# Mutating a nanobody against a Wzt C-terminal domain-containing protein

The target is a Wzt C-terminal domain-containing protein from Verrucomicrobiae.

Target sequence: MNSIIPNLQQFQLEELGKTPMVDNPNAEISFKVDLEPSRVTKRILVGIRDESCNRGITVAVYPATGEVCDLSNGGGVIGYLSQSPVSPGSPIACDLTLYRFGANFVCSVRIQGEIFLYPAFSLEGNTRLTAFVGQEGESEDQRLSWSRLRLDVLEQPAAA

Starting nanobody, numbered sequentially: QVQLQESGGGLVQAGGSLRLSCAASGNILIIFAMGWYRQAPGKERELVAGIISTGSTDYADSVKGRFTISRDNAKNTVYLQMNSLKPEDTAVYYCAVVILDLNGPRPLARYWGQGTQVTVSS

A model of the two together, with the target as the first chain:
């Protein structure tokens, strides 16, 4: 079964960066970004994935309701932000962390400081991961405002 | 506040068996992954075997069919049964866990054991 996320065609997606080749089986990948929805933004999208197999993390957030959805694994609500609605122009802090454990990536999703549990996923072999964002709303000409981008691959040192 | 207690290493003849244990204790809410990595002199640390919260397992190709990972969820303990040991299995074996960390700078935290030596003689 593919882990292709339905309805990504309706988002204006923007690639924010790519990791170097992740070839350490115990690597940590950290992707942080603040996203600023407009008054007309219905949902924002934040994710990191291996484009060769469409596997990774893809999360949508509805600013008006605080609904947080997992779009990578068949969709579905994974929780709600405790502070909603999110005011237009106010940043939504997104923090996606992946810990590689062999072929598996165990994942954390933190949105506005709140943790949402996200399913683990597997990749075949070493890969690059692409960090991306998107939005859905009535203003198709406006790019999603973002700031404070960090995309790091952290390698565990050898034991001392 | 998490501590890992490793045991079961030692010296064994080629063809023999060892069983490694690693018990995680402390302020633990959810364990997302547990497993074993190894590092031989002059080589990079590699995954030997892992088990994630869903029960899914993963093994290095070099140990498939010989090593078996298992987990006791009640005791937060992971075991590595190592059969048909070869001299190339000689390494320091490290327990690793990934847990939910509600109070840390990141929502998950990875912890490593101190390591236990496994030596396989011909």
């Amino acid at each position: 079964m593919n882990s292709i996320i339905p309805n990504l065609q309706q988002f204006q997606l923007e690639e924010l960066g790519k990791t170097p080749m992740v070839d350490n089986p115990n690597a940590e990948i950290s992707f942080k970004v603040d996203l600023e929805p407009s008054r007309v933004t219905k949902r924002i999208l934040v994710g990191i994935r291996d484009e060769s197999c469409n596997r990774g993390i893809t999360v949508a957030v509805y600013p008006a309701t605080g609904e947080v959805c997992d779009l990578s694994n068949g969709g579905g609500v994974i929780g709600y932000l405790s502070q909603s609605p999110v005011s237009p122009g106010s940043p939504i802090a997104c923090d996606l962390t992946l810990y590689r454990f062999g072929a598996n990536f165990v994942c954390s999703v933190r949105i506005q400081g709140e943790i949402f549990l996200y399913p683990a996923f597997s990749l075949e072999g070493n890969t690059r991961l692409t960090a991306f964002v998107g939005q859905e709303g009535e203003s198709e000409d406006q790019r999603l405002s973002w700031s404070r981008l960090r995309l790091d691959v952290l390698e565990q040192p050898a034991a001392a | 506040q998490v501590q890992l207690q490793e045991s079961g290493g030692g010296l064994v003849q080629a063809g023999g068996s060892l069983r490694l244990s690693c018990a995680a204790s402390g302020n633990i809410l959810i364990i997302f992954a547990m497993g074993w990595y190894r590092q031989a002199p002059g080589k990079e640390r590699e995954l030997v075997a892992g088990i994630i919260s869903t029960g899914s397992t993963d093994y290095a190709d070099s140990v498939k069919g010989r090593f078996t990972i298992s987990r006791d969820n009640a005791k937060n303990t992971v075991y590595l049964q190592m059969n048909s040991l070869k001299p190339e299995d000689t390494a320091v074996y490290y327990c690793a866990v990934v847990i939910l960390d509600l109070n840390g700078p990141r929502p998950l935290a990875r912890y490593w054991g101190q390591g236990t030596q496994v030596t396989v003689s011909s």

All structures and effects described here are predictions from models, and none has been checked by experiment.

## Trial 1: G50T/I52S/L108F

With G50T/I52S/L108F, the nanobody is predicted to bind more weakly than the starting design. Originally, Gly50 in CDR2 grazes target Phe101, and Ile52 rests against target Asn104, Val106 and Ala120. In CDR3, Leu108 contacts target Tyr99, Cys107 and Ser108. The variant cannot be placed reliably, so its contacts are unknown, but serine may remove useful nonpolar surface, while threonine and phenylalanine may crowd their sites.

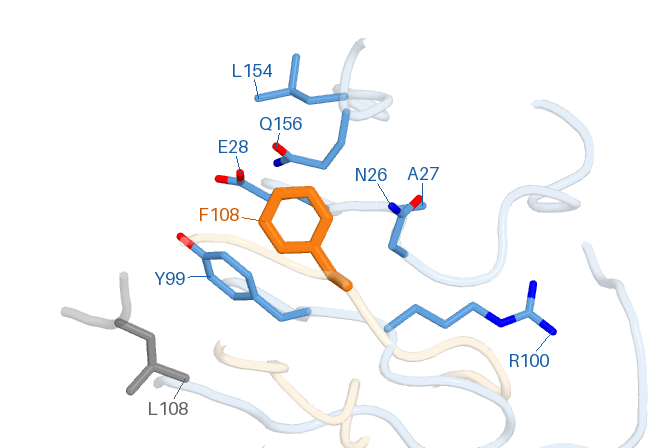
L108F overlaid on the earlier pose near target Glu28, Tyr99 and Arg100, with the old side chain gray, the new one orange and target residues blue. Throughout, dashed lines are the polar contacts of just the one model drawn; some don't hold up in repeat predictions, and the text doesn't count them.

## Trial 2: L102R

L102R weakens the modelled interaction. Leu102 in CDR3 only brushes target Arg110 and Ile115, and the variant has no dependable binding position. Such light contacts do not explain the loss.

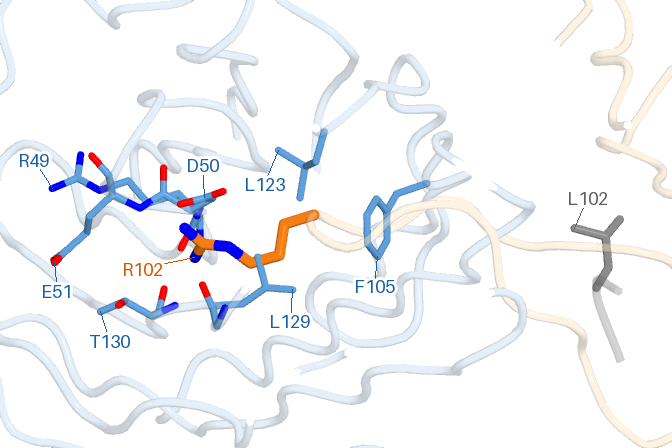
L102R overlaid on the earlier pose, with target Arg49, Asp50, Glu51 and Arg128.

## Trial 3: P107V

The P107V variant is expected to be a weaker binder. Pro107 in CDR3 lies against Ser108, Arg110 and Ile115 on the target's strands; where valine would sit is uncertain. Both side chains are small and nonpolar, so the loop may depend on the way proline's ring restrains the backbone.

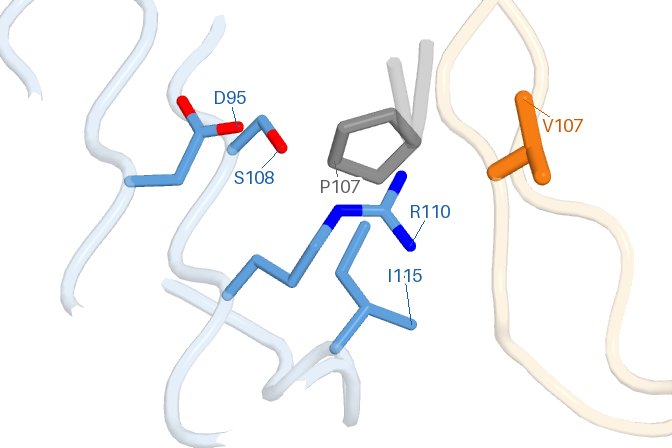
P107V beside target Asp95, Ser108, Arg110 and Ile115.

## Trial 4: I52M/L100Y/P105Y

The modelled interaction gets weaker with I52M/L100Y/P105Y. Beforehand, Ile52 covers the patch around target Val106, Leu100 in CDR3 meets target Ile115, and Pro105 has no consistent partner. Longer or bulkier side chains may fit poorly, but without a trustworthy complex or single mutants, none can be blamed individually.

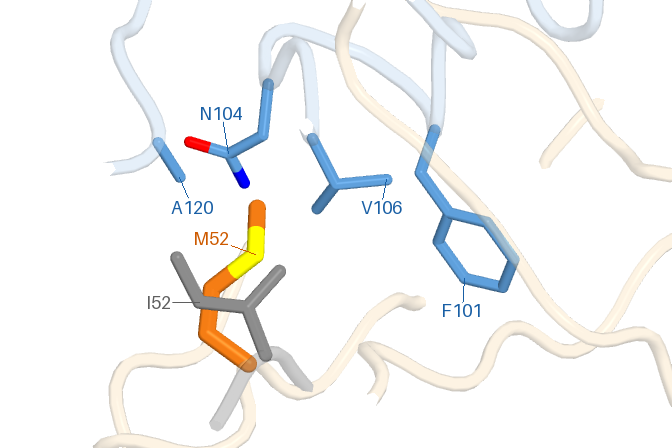
I52M overlaid on the earlier pose near target Phe101, Asn104, Val106 and Ala120.

## Trial 5: G50E

G50E is predicted to make the nanobody bind more weakly. Gly50 sits at the edge of target Phe101, and glutamate would bring bulk and charge toward that nonpolar ring. The variant's placement is unresolved, though limited room would fit both this result and the earlier one involving threonine.

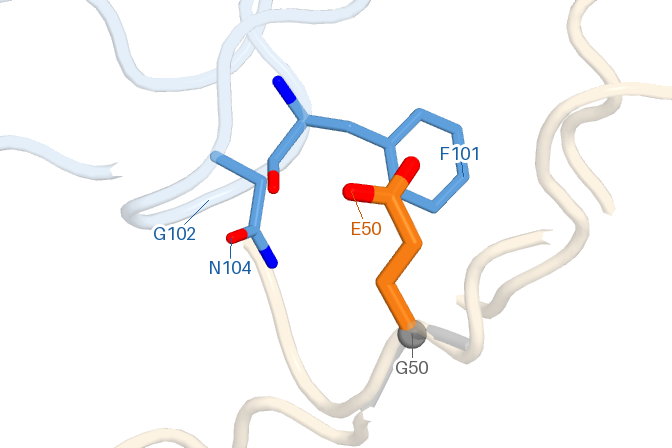
G50E overlaid on the earlier pose near target Phe101, Gly102 and Asn104.

## Trial 6: G104S/R110P

With G104S/R110P, the modelled interaction gets much stronger, and this variant replaces the start as the best design so far. In CDR3, Gly104 only skims target Arg110, whereas Ser104 forms a backbone hydrogen bond to it. The binder's own Arg110 hydrogen-bonds to the backbone of target Asn26 and Arg100; proline gives up those bonds but stays against target Tyr99.

Elsewhere, framework Tyr37 gains a hydrogen bond to the backbone of target Gly102, and binder Leu108 reaches target Leu98. Removing a glycine and adding a proline both restrict a loop, so CDR3 may be held in a more suitable shape. Neither mutation can take the credit alone.

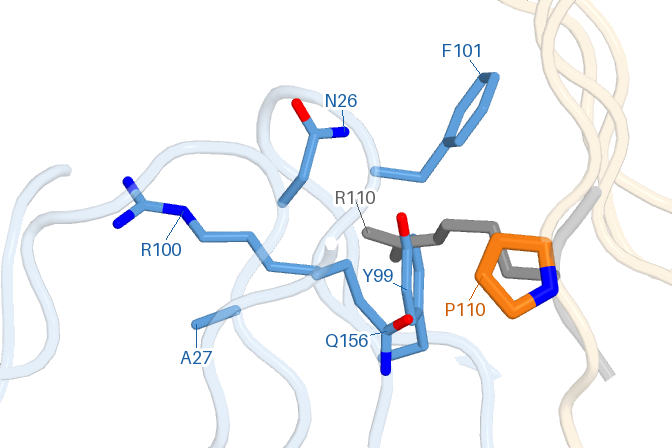
R110P beside target Asn26, Tyr99, Arg100 and Phe101.

## Trial 7: R106I

Adding R106I gives what is expected to be a weaker binder. Arg106 in CDR3 forms a salt bridge with target Glu28 and touches target Leu154. Isoleucine still contacts Glu28, but cannot pair with its charge and no longer reaches Leu154. This suggests that the site prefers a long, positive side chain.

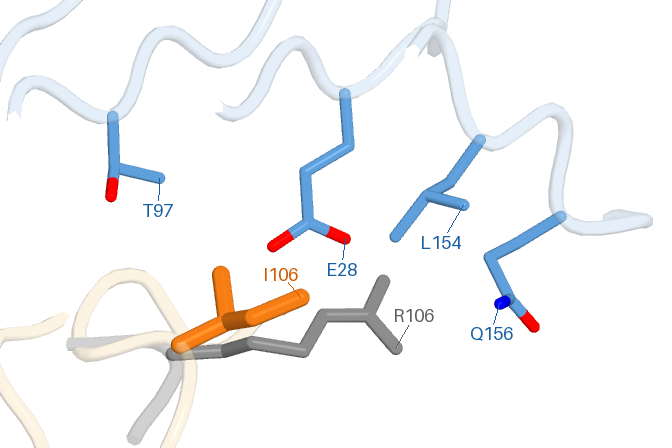
R106I beside target Glu28, Thr97, Leu154 and Gln156.

## Trial 8: L100N/P105L

The L100N/P105L variant is predicted to bind much more weakly. In the best design so far, Leu100 leans on target Ile115, and Pro105 lightly touches target Lys32 and Asp95. No reliable complex emerges, but both mutations look mismatched: one offers a polar amide to a nonpolar partner, and the other offers a larger hydrocarbon to charged ones.

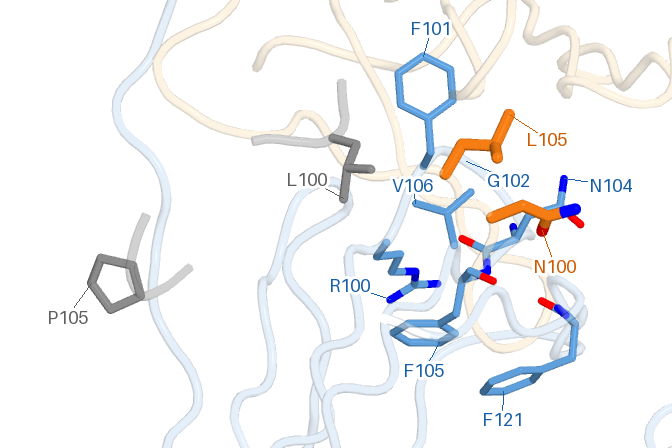
L100N/P105L overlaid on the earlier pose, with target Arg100, Phe101, Phe105 and Val106.

## Trial 9: A33L

A33L greatly weakens the modelled interaction. Ala33 in CDR1 sits directly against target Phe101, and the leucine variant cannot be positioned with confidence. A methyl group probably fills the available space already, so a larger side chain could push the surfaces apart despite being suitably nonpolar.

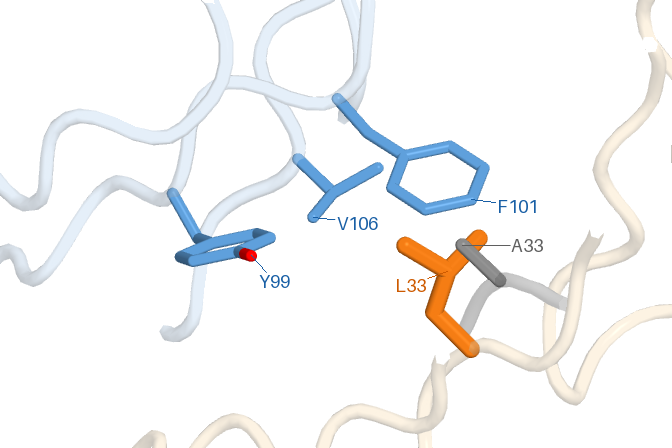
A33L beside target Tyr99, Phe101 and Val106.

## Trial 10: I52V/V98I

I52V/V98I is expected to yield a weaker binder. Val52 keeps isoleucine's contacts with target Asn104 and Val106 and adds Ala120, while Ile98 in CDR3 meets target Tyr99 and Phe101 just as valine does. The losses appear elsewhere: binder Leu108 leaves target Cys107, and framework Trp112 leaves target Asn26. These conservative swaps may shift how the whole nanobody sits.

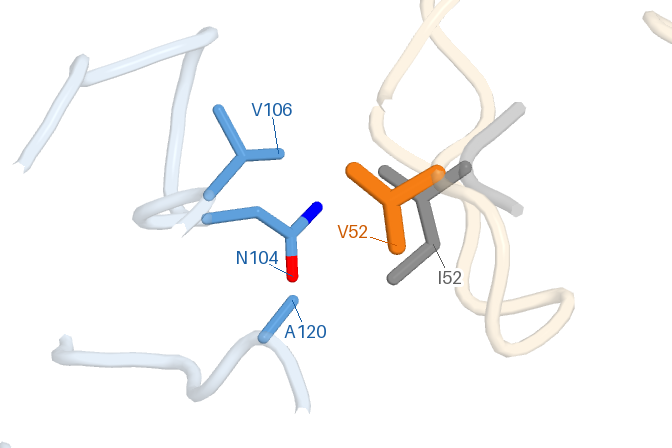
I52V beside target Asn104, Val106 and Ala120.

## Trial 11: P105E

With P105E, the nanobody is predicted to bind more tightly, and the mutation joins G104S/R110P in the best design so far. Where proline only grazes target Lys32 and Asp95, glutamate forms a salt bridge with Lys32. Binder Thr54 also picks up a contact with target Met1. The new charge pair is the likeliest reason for the gain.

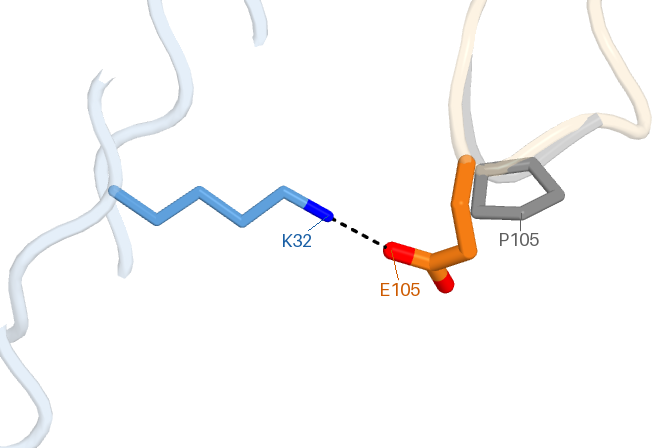
P105E beside target Lys32.

## Trial 12: A33S/R106S

The modelled interaction gets much weaker with A33S/R106S. Ala33 contacts target Phe101, while Arg106 pairs with target Glu28 and touches Leu154. The new arrangement is uncertain, but Ser106 cannot make a salt bridge, and Ser33 would bring a hydroxyl to a nonpolar ring. Either could contribute.

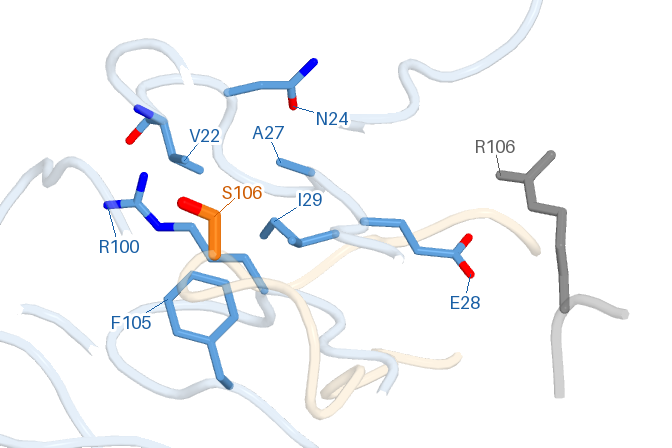
R106S overlaid on the earlier pose, with target Ala27, Glu28, Ile29 and Arg100.

## Trial 13: I52D/L100Y/D101Q

I52D/L100Y/D101Q is expected to make a far weaker binder. Before the change, Ile52 rests on target Asn104 and Val106, while Leu100 and Asp101 brush target Ile115 and Arg110, respectively. Burying a charge against Val106 is a plausible cost, although the variant has no reliable placement and the other mutations may matter too.

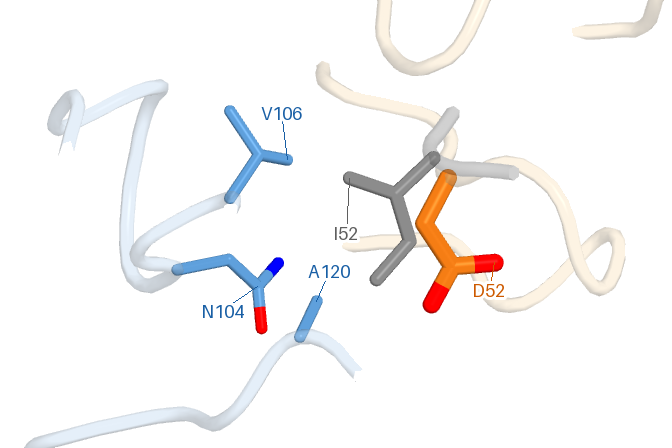
I52D overlaid on the earlier pose near target Asn104, Val106 and Ala120.

## Trial 14: D58S/R106Q/L108G

The D58S/R106Q/L108G variant is predicted to bind far more weakly. Asp58 in CDR2 hydrogen-bonds to the backbone of target Ala103, Arg106 pairs with target Glu28, and Leu108 spans target Thr97 to Tyr99 and Val106 to Ser108. The new contacts cannot be read, but glycine removes that broadly engaged side chain and glutamine removes the charge, so several losses probably add up.

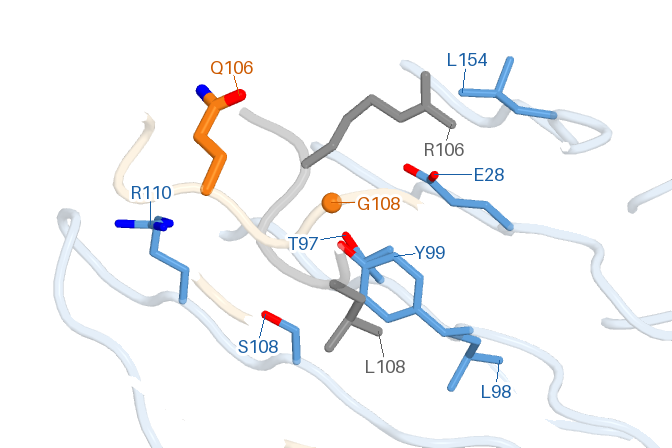
R106Q/L108G beside target Glu28, Thr97, Tyr99 and Ser108.

## Trial 15: F32L/I52V/L102R

F32L/I52V/L102R strengthens the modelled interaction, and all three mutations are carried forward. Leu32 in CDR1 keeps phenylalanine's contact with target Val106, and Val52 adds target Ala120 to Asn104 and Val106. Arg102 lies against target Ile115 as leucine does, but also hydrogen-bonds to that residue's backbone and, through its own backbone, to target Arg110. Binder Val98 gains target Val106, while Thr54 loses target Met1.

L102R alone and I52V alongside V98I both fare worse in earlier designs. Their effects may depend on the surrounding sequence, and this trial does not isolate the source of the gain.

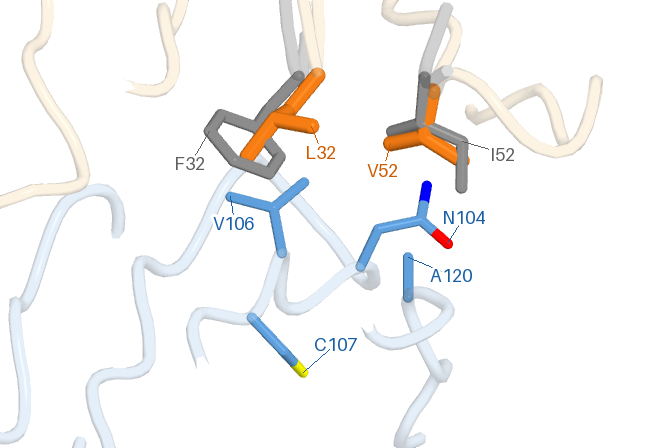
F32L/I52V beside target Asn104, Val106, Cys107 and Ala120.

## Trial 16: D58E/L100I/P110L

With D58E/L100I/P110L, the nanobody is predicted to bind more weakly than the best design so far. Glu58 keeps the hydrogen bond to target Ala103 and adds one to Asn104, Ile100 reaches target Ser108 as well as Ile115, and Leu110 stays on target Tyr99. Binder Leu29, Ile30 and Thr54 gain contacts too.

In the framework, however, Tyr37 loses its hydrogen bond and packing with target Asn26, and Leu47 leaves target Gly102. Those losses, or the removal of proline's restraint, may outweigh the additions.

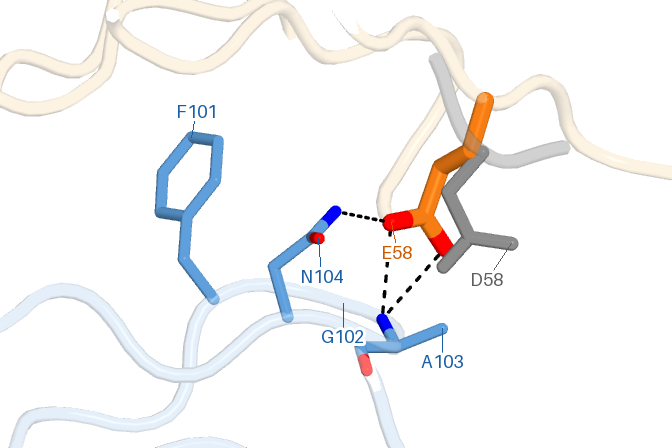
D58E beside target Phe101, Gly102, Ala103 and Asn104.

## Trial 17: G50P/R106I/L108F

A much weaker binder is expected from G50P/R106I/L108F, and its position on the target is unclear. Isoleucine cannot keep Arg106's salt bridge to target Glu28, and that mutation is unfavorable alone in trial 7. Proline may also distort the binder backbone near target Phe101, and phenylalanine may not fit leucine's place by target Tyr99 and Ser108.

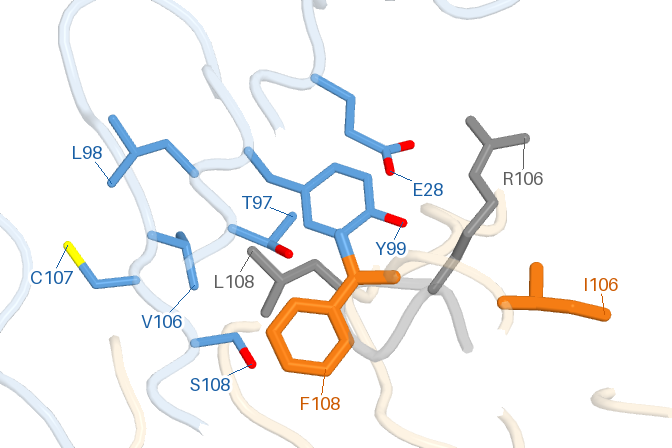
R106I/L108F beside target Glu28, Thr97, Tyr99 and Ser108.

## The final design: F32L/I52V/L102R/G104S/P105E/R110P

The best design overall comes from trial 15 and is predicted to bind much more tightly than the start, with a confidently modelled interface.

Final sequence: QVQLQESGGGLVQAGGSLRLSCAASGNILIILAMGWYRQAPGKERELVAGIVSTGSTDYADSVKGRFTISRDNAKNTVYLQMNSLKPEDTAVYYCAVVILDRNSERPLAPYWGQGTQVTVSS

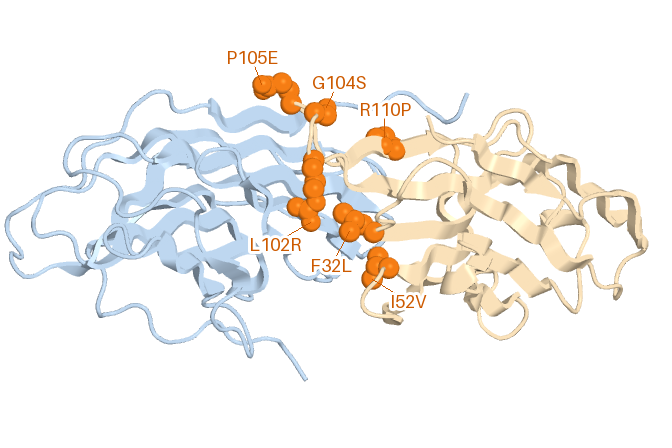
The final complex, with the target pale blue, the binder pale orange and the side chains that differ from the start as orange spheres.

## What this target wants from a binder

The predictions favor a closely fitted nonpolar center. Binder Ala33, Tyr37, Ala96 and Val98 surround target Phe101, while Leu32 and Val52 cover target Val106. Binder Leu108 lies across the strands carrying target Tyr99 and Ser108, and Leu100 and Pro107 meet target Ile115.

Around this center, they favor complementary charges, with binder Glu105 facing target Lys32 and binder Arg106 facing target Glu28. Binder Tyr37, Asp58, Arg102 and Ser104 supply hydrogen bonds. A restrained CDR3 also seems preferred, since Ser104 and Pro110 together give the largest predicted gain and replacing Pro107 with valine is unfavorable.

The predictions argue against added bulk at binder positions 33 and 50, and against losing the positive charge at 106. Polar residues at 52 or 100, tyrosine at 100, and glycine or phenylalanine at 108 also look best avoided, although that evidence comes only from combined mutations.